Nanobody mutations at a helical site on a bacterial DUF86 domain-containing protein

A helical surface that mixes nonpolar and charged side chains poses a chemical problem: a binder must cover the greasy parts without stranding charges away from water. The target here, a bacterial DUF86 domain-containing protein, presents such a surface to a nanobody. All structures and outcomes below are computed predictions, not experimental measurements.

Target sequence: MPIEPDDVVLNKAAIIERSLRRVREEYAADPELRNFTHIDAMTLNIERACQAAIDLALHVVSVRHLGMPQSSGDAFKLLNRAGLLSVKISAAMSSMTGFRNIAVHEYQDLSLEVLHSIAEAGWLDLVAFCREMGVEIRI

Starting nanobody: QLQLVESGGGLVQAGGSMRLSCAASRNIDNYLVGWHRQAPGKQRELVAKIYGSLTYYADSVKGRFTISRDNTKNTVYLQMNSLKVEDTAVYYCAAHKIYRPLAYWGQGTQVTVSS

Co-folded model of the target and the binder:
Amino acid sequence: MPIEPDDVVLNKAAIIERSLRRVREEYAADPELRNFTHIDAMTLNIERACQAAIDLALHVVSVRHLGMPQSSGDAFKLLNRAGLLSVKISAAMSSMTGFRNIAVHEYQDLSLEVLHSIAEAGWLDLVAFCREMGVEIRI
Amino acid sequence: QLQLVESGGGLVQAGGSMRLSCAASRNIDNYLVGWHRQAPGKQRELVAKIYGSLTYYADSVKGRFTISRDNTKNTVYLQMNSLKVEDTAVYYCAAHKIYRPLAYWGQGTQVTVSS
Repeated sequence: MPIEPDDVVLNKAAIIERSLRRVREEYAADPELRNFTHIDAMTLNIERACQAAIDLALHVVSVRHLGMPQSSGDAFKLLNRAGLLSVKISAAMSSMTGFRNIAVHEYQDLSLEVLHSIAEAGWLDLVAFCREMGVEIRI
Repeated sequence: QLQLVESGGGLVQAGGSMRLSCAASRNIDNYLVGWHRQAPGKQRELVAKIYGSLTYYADSVKGRFTISRDNTKNTVYLQMNSLKVEDTAVYYCAAHKIYRPLAYWGQGTQVTVSS
């Protein structure tokens, strides 16, 4: 049964949308990832989008009574088990929490190759996540 | 862990067509998959890559090469049309998860374009 978005879902999706637009803008300004100002802005906005997606998922798990997640990535698995999130997007979002943890806790170990991949392709996973949660966003 | 096997290479005359296949040992829906090539004496270069509906092509192959995927077969294809002698190279398939730096590579398949 499709999810009907409430105000929290809509607000978190809006944060994802704004953050991803900023990631794309900063990447377009520095596609070879040579300028630390652009890299830092990209990284911050990827982290913001990731956190908003986690918060959105945790909210839905809570209001739908889908269980007690033991980690941020666990929320996406609970959504999948409930039939609210596809296997593909659940797996992608769970992998994304690994990147978010590095960006927050181990910033100097951040891989420029992963930043390229997110800016070029990975943002599609977050767009699809929002769509599966009932919200179309535009990047 | 993830194994990639390229096939479809061989000898082809200039102007001809060839399709390469990259068969994965498991589901690759969440992988960015790319074709790379290495001509003798040259550095390996990206030719095309695909993730979901998003595709990219190097300028040297735009309009001639098409990358596609069949998720039911865990396979990515490179359709090469209007082949030129300068397309001669070993072609490699590579895949990595968006959020991980580790890439998996196939063994390569030779493409030889004769004039």

Numbering is sequential along each chain, not by an antibody scheme. Mutations always refer to the binder, whose binding loops are CDR1, CDR2 and CDR3. Each design is made from and compared with the working design, the best so far, which is initially the starting nanobody.

1. In which direction does Tyr51His + Leu54Gln + Tyr99His push binding? Result: Downward, by prediction. In the starting binder, CDR2 residues Tyr51 and Leu54 cover target Ala121, while Tyr99 in CDR3 nestles among target Ser95, Met96, Phe99 and Ile118. The variant cannot be placed reliably. Losing nonpolar surface may hurt, but no single mutation can be blamed.

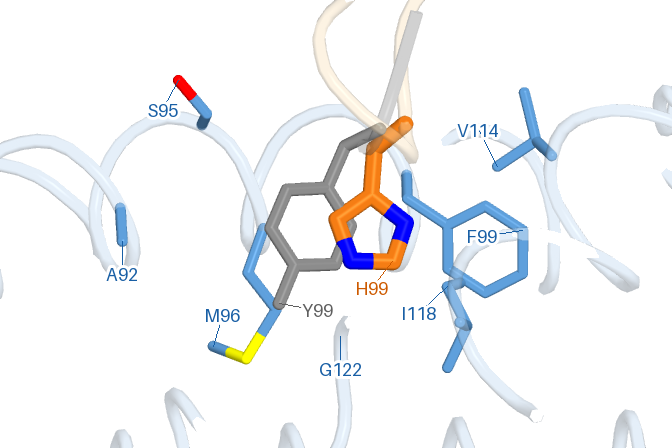
Tyr99His is overlaid on the earlier pose, with the old side chain gray, the new one orange, and target residues including Met96, Phe99 and Ile118 blue. Here and below, any dashes link polar atoms that lie close in one sampled model; some don't hold up in repeat predictions, and the text doesn't count them.

2. Does Tyr99Ile affect binding? Result: It seems to: predicted binding weakens. Besides packing, binder Tyr99 hydrogen-bonds to target Asp125 and the backbone of target Gly122. The new arrangement is uncertain, but isoleucine offers neither a broad ring nor a polar group, which probably explains the loss.

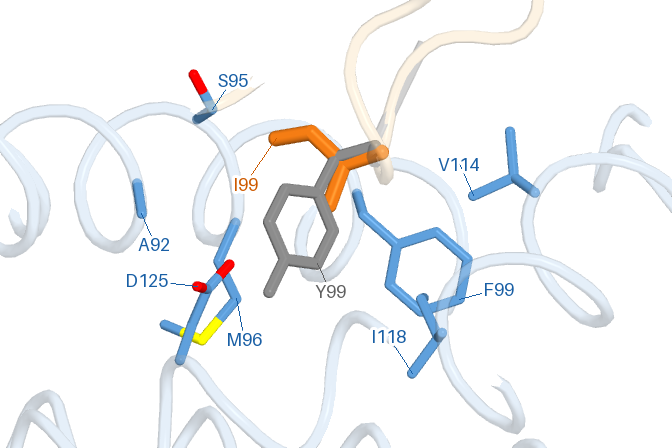
Tyr99Ile is overlaid on the earlier pose near target Met96, Phe99 and Asp125.

3. Does Tyr51Arg + Leu54Ile + Arg100Gln outperform the working design? Result: No, it is predicted to underperform. Binder Tyr51 originally hydrogen-bonds to target Asp125, binder Leu54 lies against target Ala121 and Leu124, and binder Arg100 only grazes target Val114. Disturbed CDR2 contacts are a plausible cause, though the variant has no dependable structure.

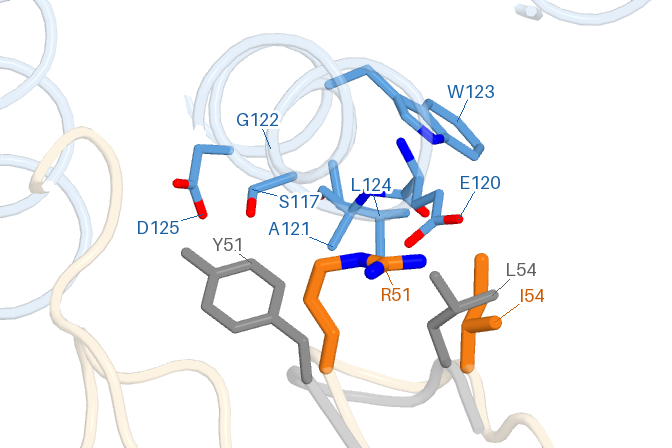
Tyr51Arg + Leu54Ile is overlaid on the earlier pose near target Ala121, Leu124 and Asp125.

4. Which way does Ile98Phe move binding? Result: Downward, in the model. Binder Ile98, in CDR3, rests against target Ser117, Ile118 and Gly122. A rigid phenyl ring may be too bulky so close to the helical surface, although its placement is unresolved.

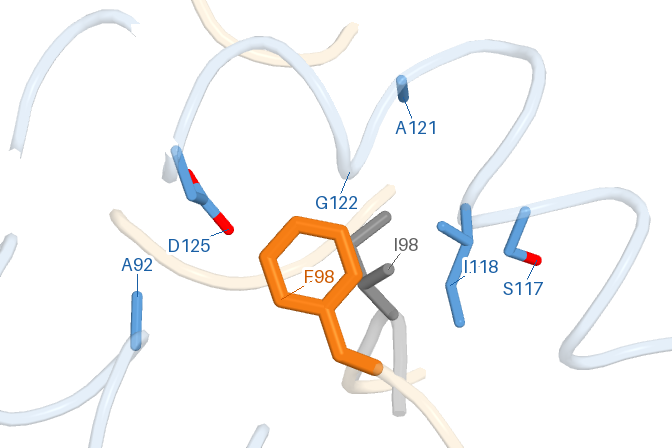
Ile98Phe is overlaid on the earlier pose near target Ser117, Ile118 and Gly122.

5. Does Asn30Trp make a difference? Result: Apparently so: computed binding weakens. Binder Asn30, in CDR1, hydrogen-bonds to the backbone of target Lys88. The new contacts are uncertain, but a large indole is unlikely to reproduce the geometry of that small amide.

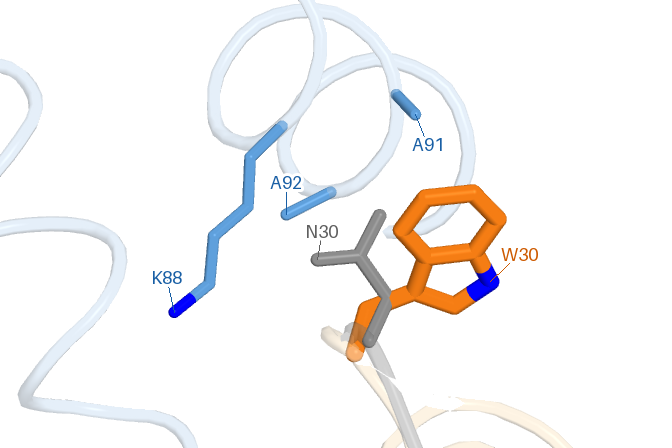
Asn30Trp is shown with target Lys88, Ala91 and Ala92.

6. Is it fair to say that Tyr51Lys beats the working design? Result: No, it is expected to bind less well. Binder Tyr51 presses against target Ala121 and Asp125. Lysine could in principle pair with the aspartate, yet no reliable arrangement emerges. The ring and its hydroxyl seem more useful than an opposite charge.

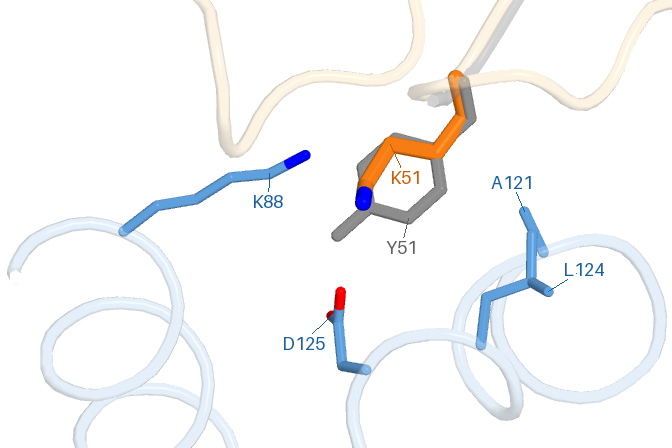
Tyr51Lys is overlaid on the earlier pose near target Ala121 and Asp125.

7. In which direction does Leu54Ile + Tyr99Arg + Arg100Ile push binding? Result: Downward, by prediction. If the loop stayed in place, binder Arg99 would bring a charge among nonpolar target Met96, Phe99 and Ile118. That could be costly, but the structure is uncertain and the other mutations may contribute.

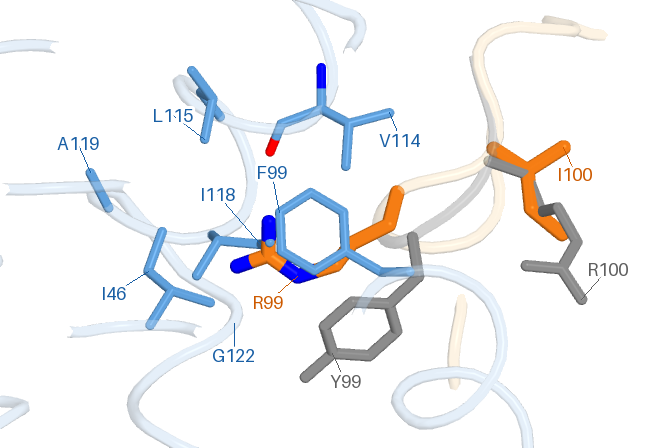
Tyr99Arg + Arg100Ile is overlaid on the earlier pose near target Phe99, Val114 and Ile118.

8. Does Tyr99Trp affect binding? Result: It seems to: predicted binding improves, and the mutation is carried forward. Binder Trp99 keeps the tyrosine's packing partners and adds target Cys50, Gly122 and Leu126. The hydrogen bond to target Gly122 disappears, the one to target Asp125 persists, and the backbone of binder Ile98 gains one to target Ser117. The larger indole probably fills the pocket better while still supplying a donor.

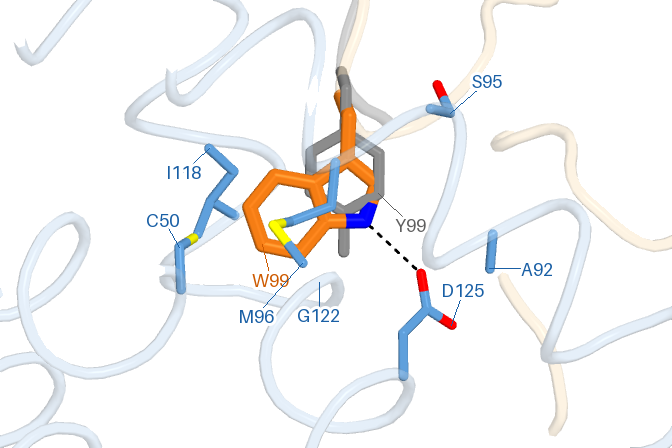
Tyr99Trp is shown with target Cys50, Met96, Ile118 and Asp125.

9. Does Tyr51Glu outperform the working design? Result: No, its predicted binding is far weaker. The ring and its hydrogen bond to target Asp125 give way to a carboxylate. Repulsion between the two acids is a likely cause, though the variant cannot be positioned with confidence.

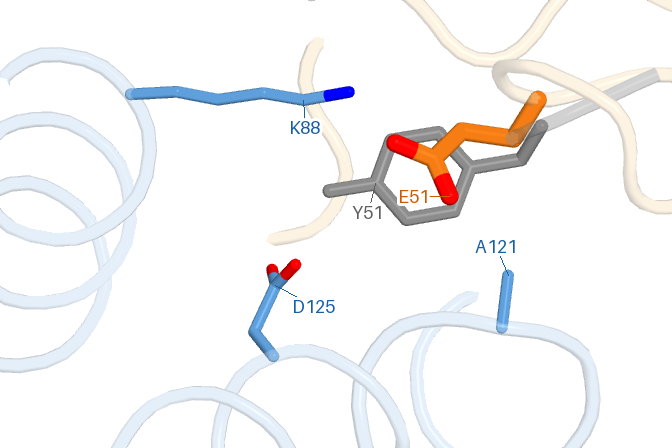
Tyr51Glu is shown with target Lys88, Ala121 and Asp125.

10. Which way does Asp29Gln move binding? Result: Downward, in the model. Both side chains at this CDR1 position lie against target Lys88, but glutamine lacks the negative charge that presumably complements the lysine. Binder Tyr51 also loses its packing against target Asp125.

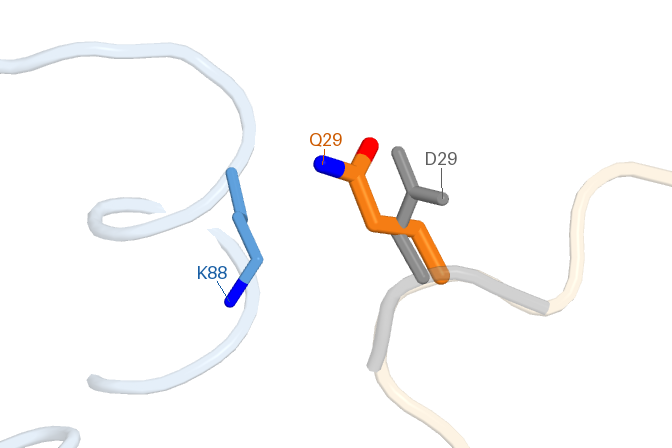
Asp29Gln is shown with target Lys88.

11. Does Arg100Met make a difference? Result: Apparently a large one: computed binding improves greatly, and this becomes the working design. With binder Trp99 present, neighboring Arg100 hydrogen-bonds to the backbone of target Ser95. Methionine only brushes target Ser95 and Val114, and binder Ile98 stops packing against target Ser117 and Ile118. These contacts do not explain the gain.

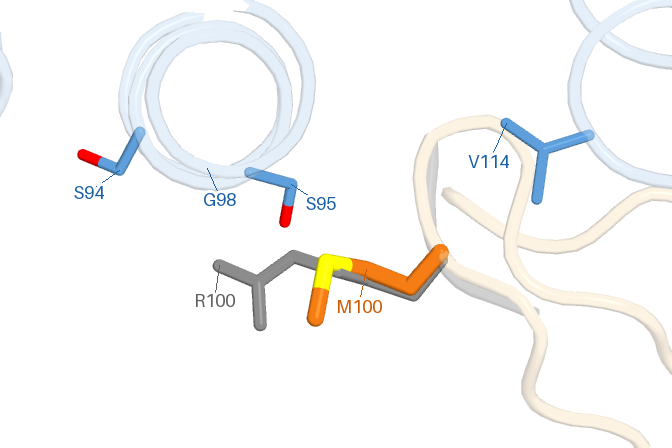
Arg100Met is shown with target Ser95 and Val114.

12. Is it fair to say that Met100Phe beats the working design? Result: No, it is predicted to fall far short. Like methionine, phenylalanine only skims target Ser95 and Val114, while binder Ile98 regains its packing against target Ser117 and Ile118. A rigid ring may suit the loop poorly, but the contacts leave the loss unexplained.

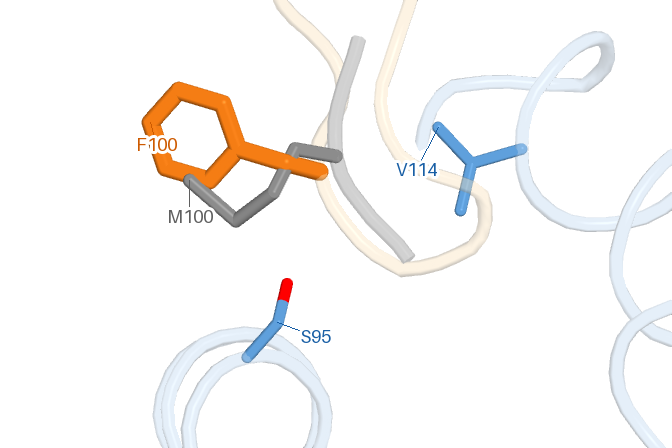
Met100Phe is shown with target Ser95 and Val114.

13. In which direction does Asp29Gly push binding? Result: Downward, by prediction. Glycine gives up most of the contact with target Lys88, although binder Ile98 recovers its packing against target Ser117 and Ile118. Together with Asp29Gln, this suggests that the aspartate's charge matters.

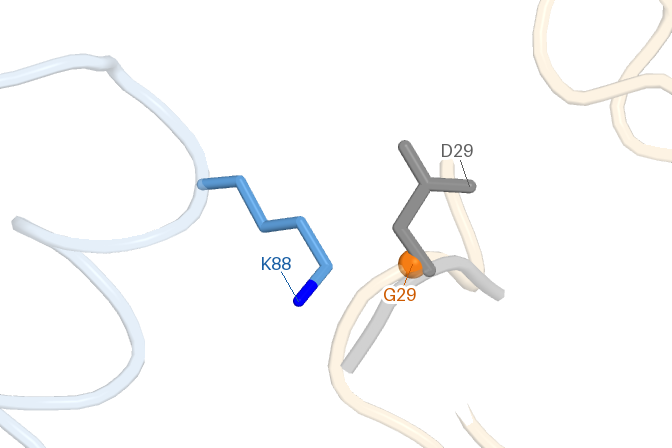
Asp29Gly is shown with target Lys88.

14. Does Tyr51Met + Leu54Asp + Ile98Thr affect binding? Result: It seems to: modelled binding weakens sharply. Methionine lacks the hydroxyl that engages target Asp125, and aspartate is a poor match for nonpolar target Ala121 and Leu124. With no trustworthy structure, the fate of the backbone hydrogen bond from binder position 98 is unknown, as is each mutation's share.

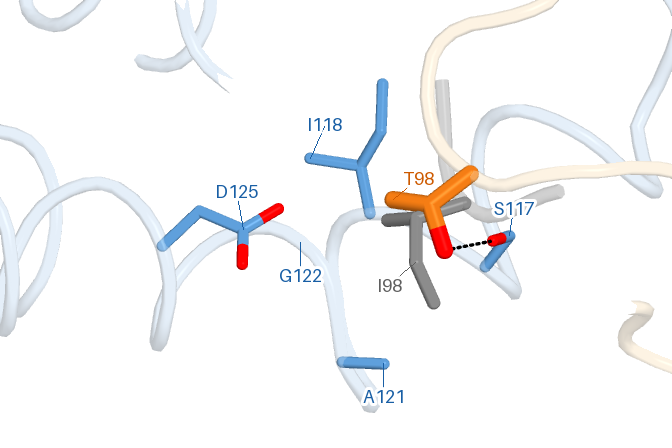
Ile98Thr is shown with target Ser117, Ile118 and Gly122.

15. Does Tyr51Phe + Leu54Ser + Ile98Leu outperform the working design? Result: No, it is expected to bind far less well. Phenylalanine keeps the ring but cannot hydrogen-bond to target Asp125, serine offers target Leu124 little nonpolar surface, and leucine reshapes the side chain near target Ser117. Any of these could contribute, and the binding geometry is unresolved.

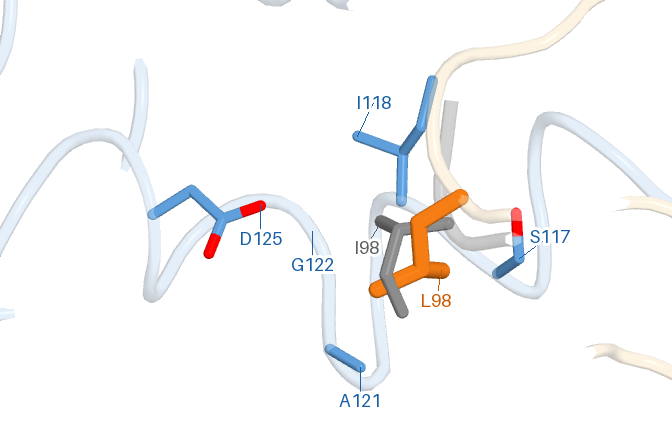
Ile98Leu is shown with target Ser117, Ile118 and Gly122.

16. Which way does Trp99Leu move binding? Result: Steeply downward, in the model. Binder Trp99 fills the pocket lined by target Cys50, Met96, Phe99, Ile118 and Leu126, whereas the leucine variant cannot be placed reliably. As with Tyr99Ile, hydrophobicity alone seems insufficient without a broad ring and a donor for target Asp125.

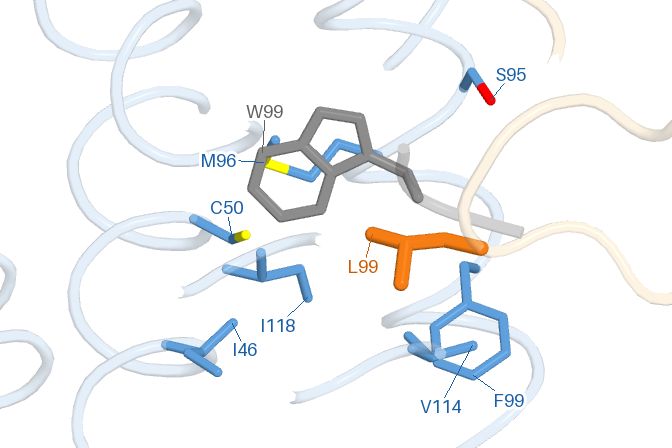
Trp99Leu is shown with target Cys50, Met96, Phe99 and Ile118.

17. Does Tyr56Ile + Ile98Pro + Met100Ser make a difference? Result: Apparently so: predicted binding improves, and all three are carried forward. In CDR2, binder Ile56 meets target Glu120, where tyrosine has no steady contact. Binder Pro98 keeps the backbone hydrogen bond to target Ser117 and adds packing against target Gly122, while binder Ser100 only grazes target Val114. Binder Leu32 also gains contact with target Ala121. Proline may steady CDR3, but no mutation's effect is isolated.

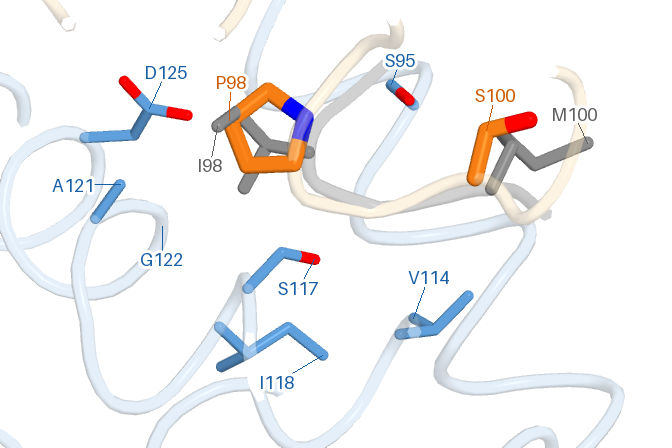
Ile98Pro + Met100Ser is shown with target Val114, Ser117 and Gly122.

18. Is it fair to say that Tyr51Phe + Pro98Leu + Trp99Gly beats the working design? Result: No, its computed binding is far weaker. The variant loses the pocket-filling indole, both side-chain donors to target Asp125 and proline's rigidity, and its placement is uncertain. Trp99Leu suggests that removing the indole could alone cause a large drop.

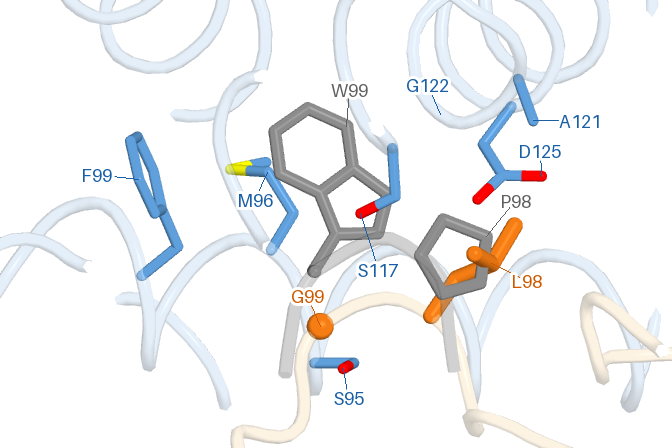
Pro98Leu + Trp99Gly is overlaid on the earlier pose near target Met96, Ser117 and Asp125.

The best overall is design 17, which differs from the start by Tyr56Ile + Ile98Pro + Tyr99Trp + Arg100Ser. It is predicted to bind far better than the start, with a confidently modelled interface.

Final sequence: QLQLVESGGGLVQAGGSMRLSCAASRNIDNYLVGWHRQAPGKQRELVAKIYGSLTIYADSVKGRFTISRDNTKNTVYLQMNSLKVEDTAVYYCAAHKPWSPLAYWGQGTQVTVSS

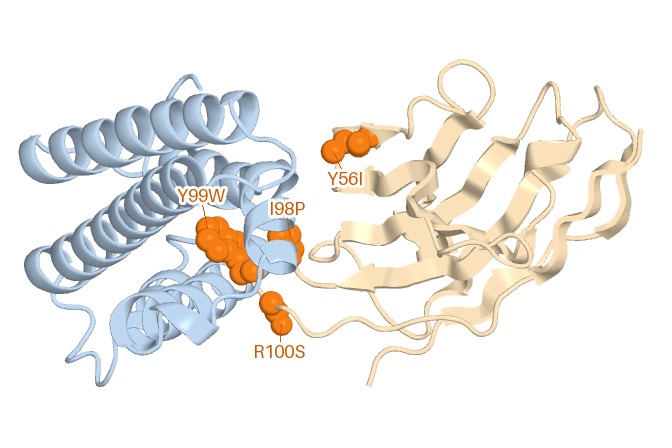
The final complex has the target in pale blue and the binder in pale orange, with side chains that differ from the start as orange spheres.

The predictions favor a large aromatic donor at binder position 99, with tryptophan the best tried, to fill the nonpolar pocket and reach target Asp125. They also favor binder Tyr51 as a second partner for that aspartate, and binder Asp29 and Asn30 for the side chain and backbone of target Lys88.

The best design also keeps nonpolar binder Leu54 against target Ala121 and Leu124, binder Pro101 against target Val114, and a salt bridge from binder Lys49 to target Glu120, though none is tested alone. Binder Ile56, Pro98 and Ser100 are favored as a set, and position 100 matters despite its slight contact.

In the binder, the predictions argue against aliphatic residues at 99, either charge at 51 (especially an acid), loss of the acid at 29, tryptophan at 30, phenylalanine at 98, and arginine or phenylalanine at 100.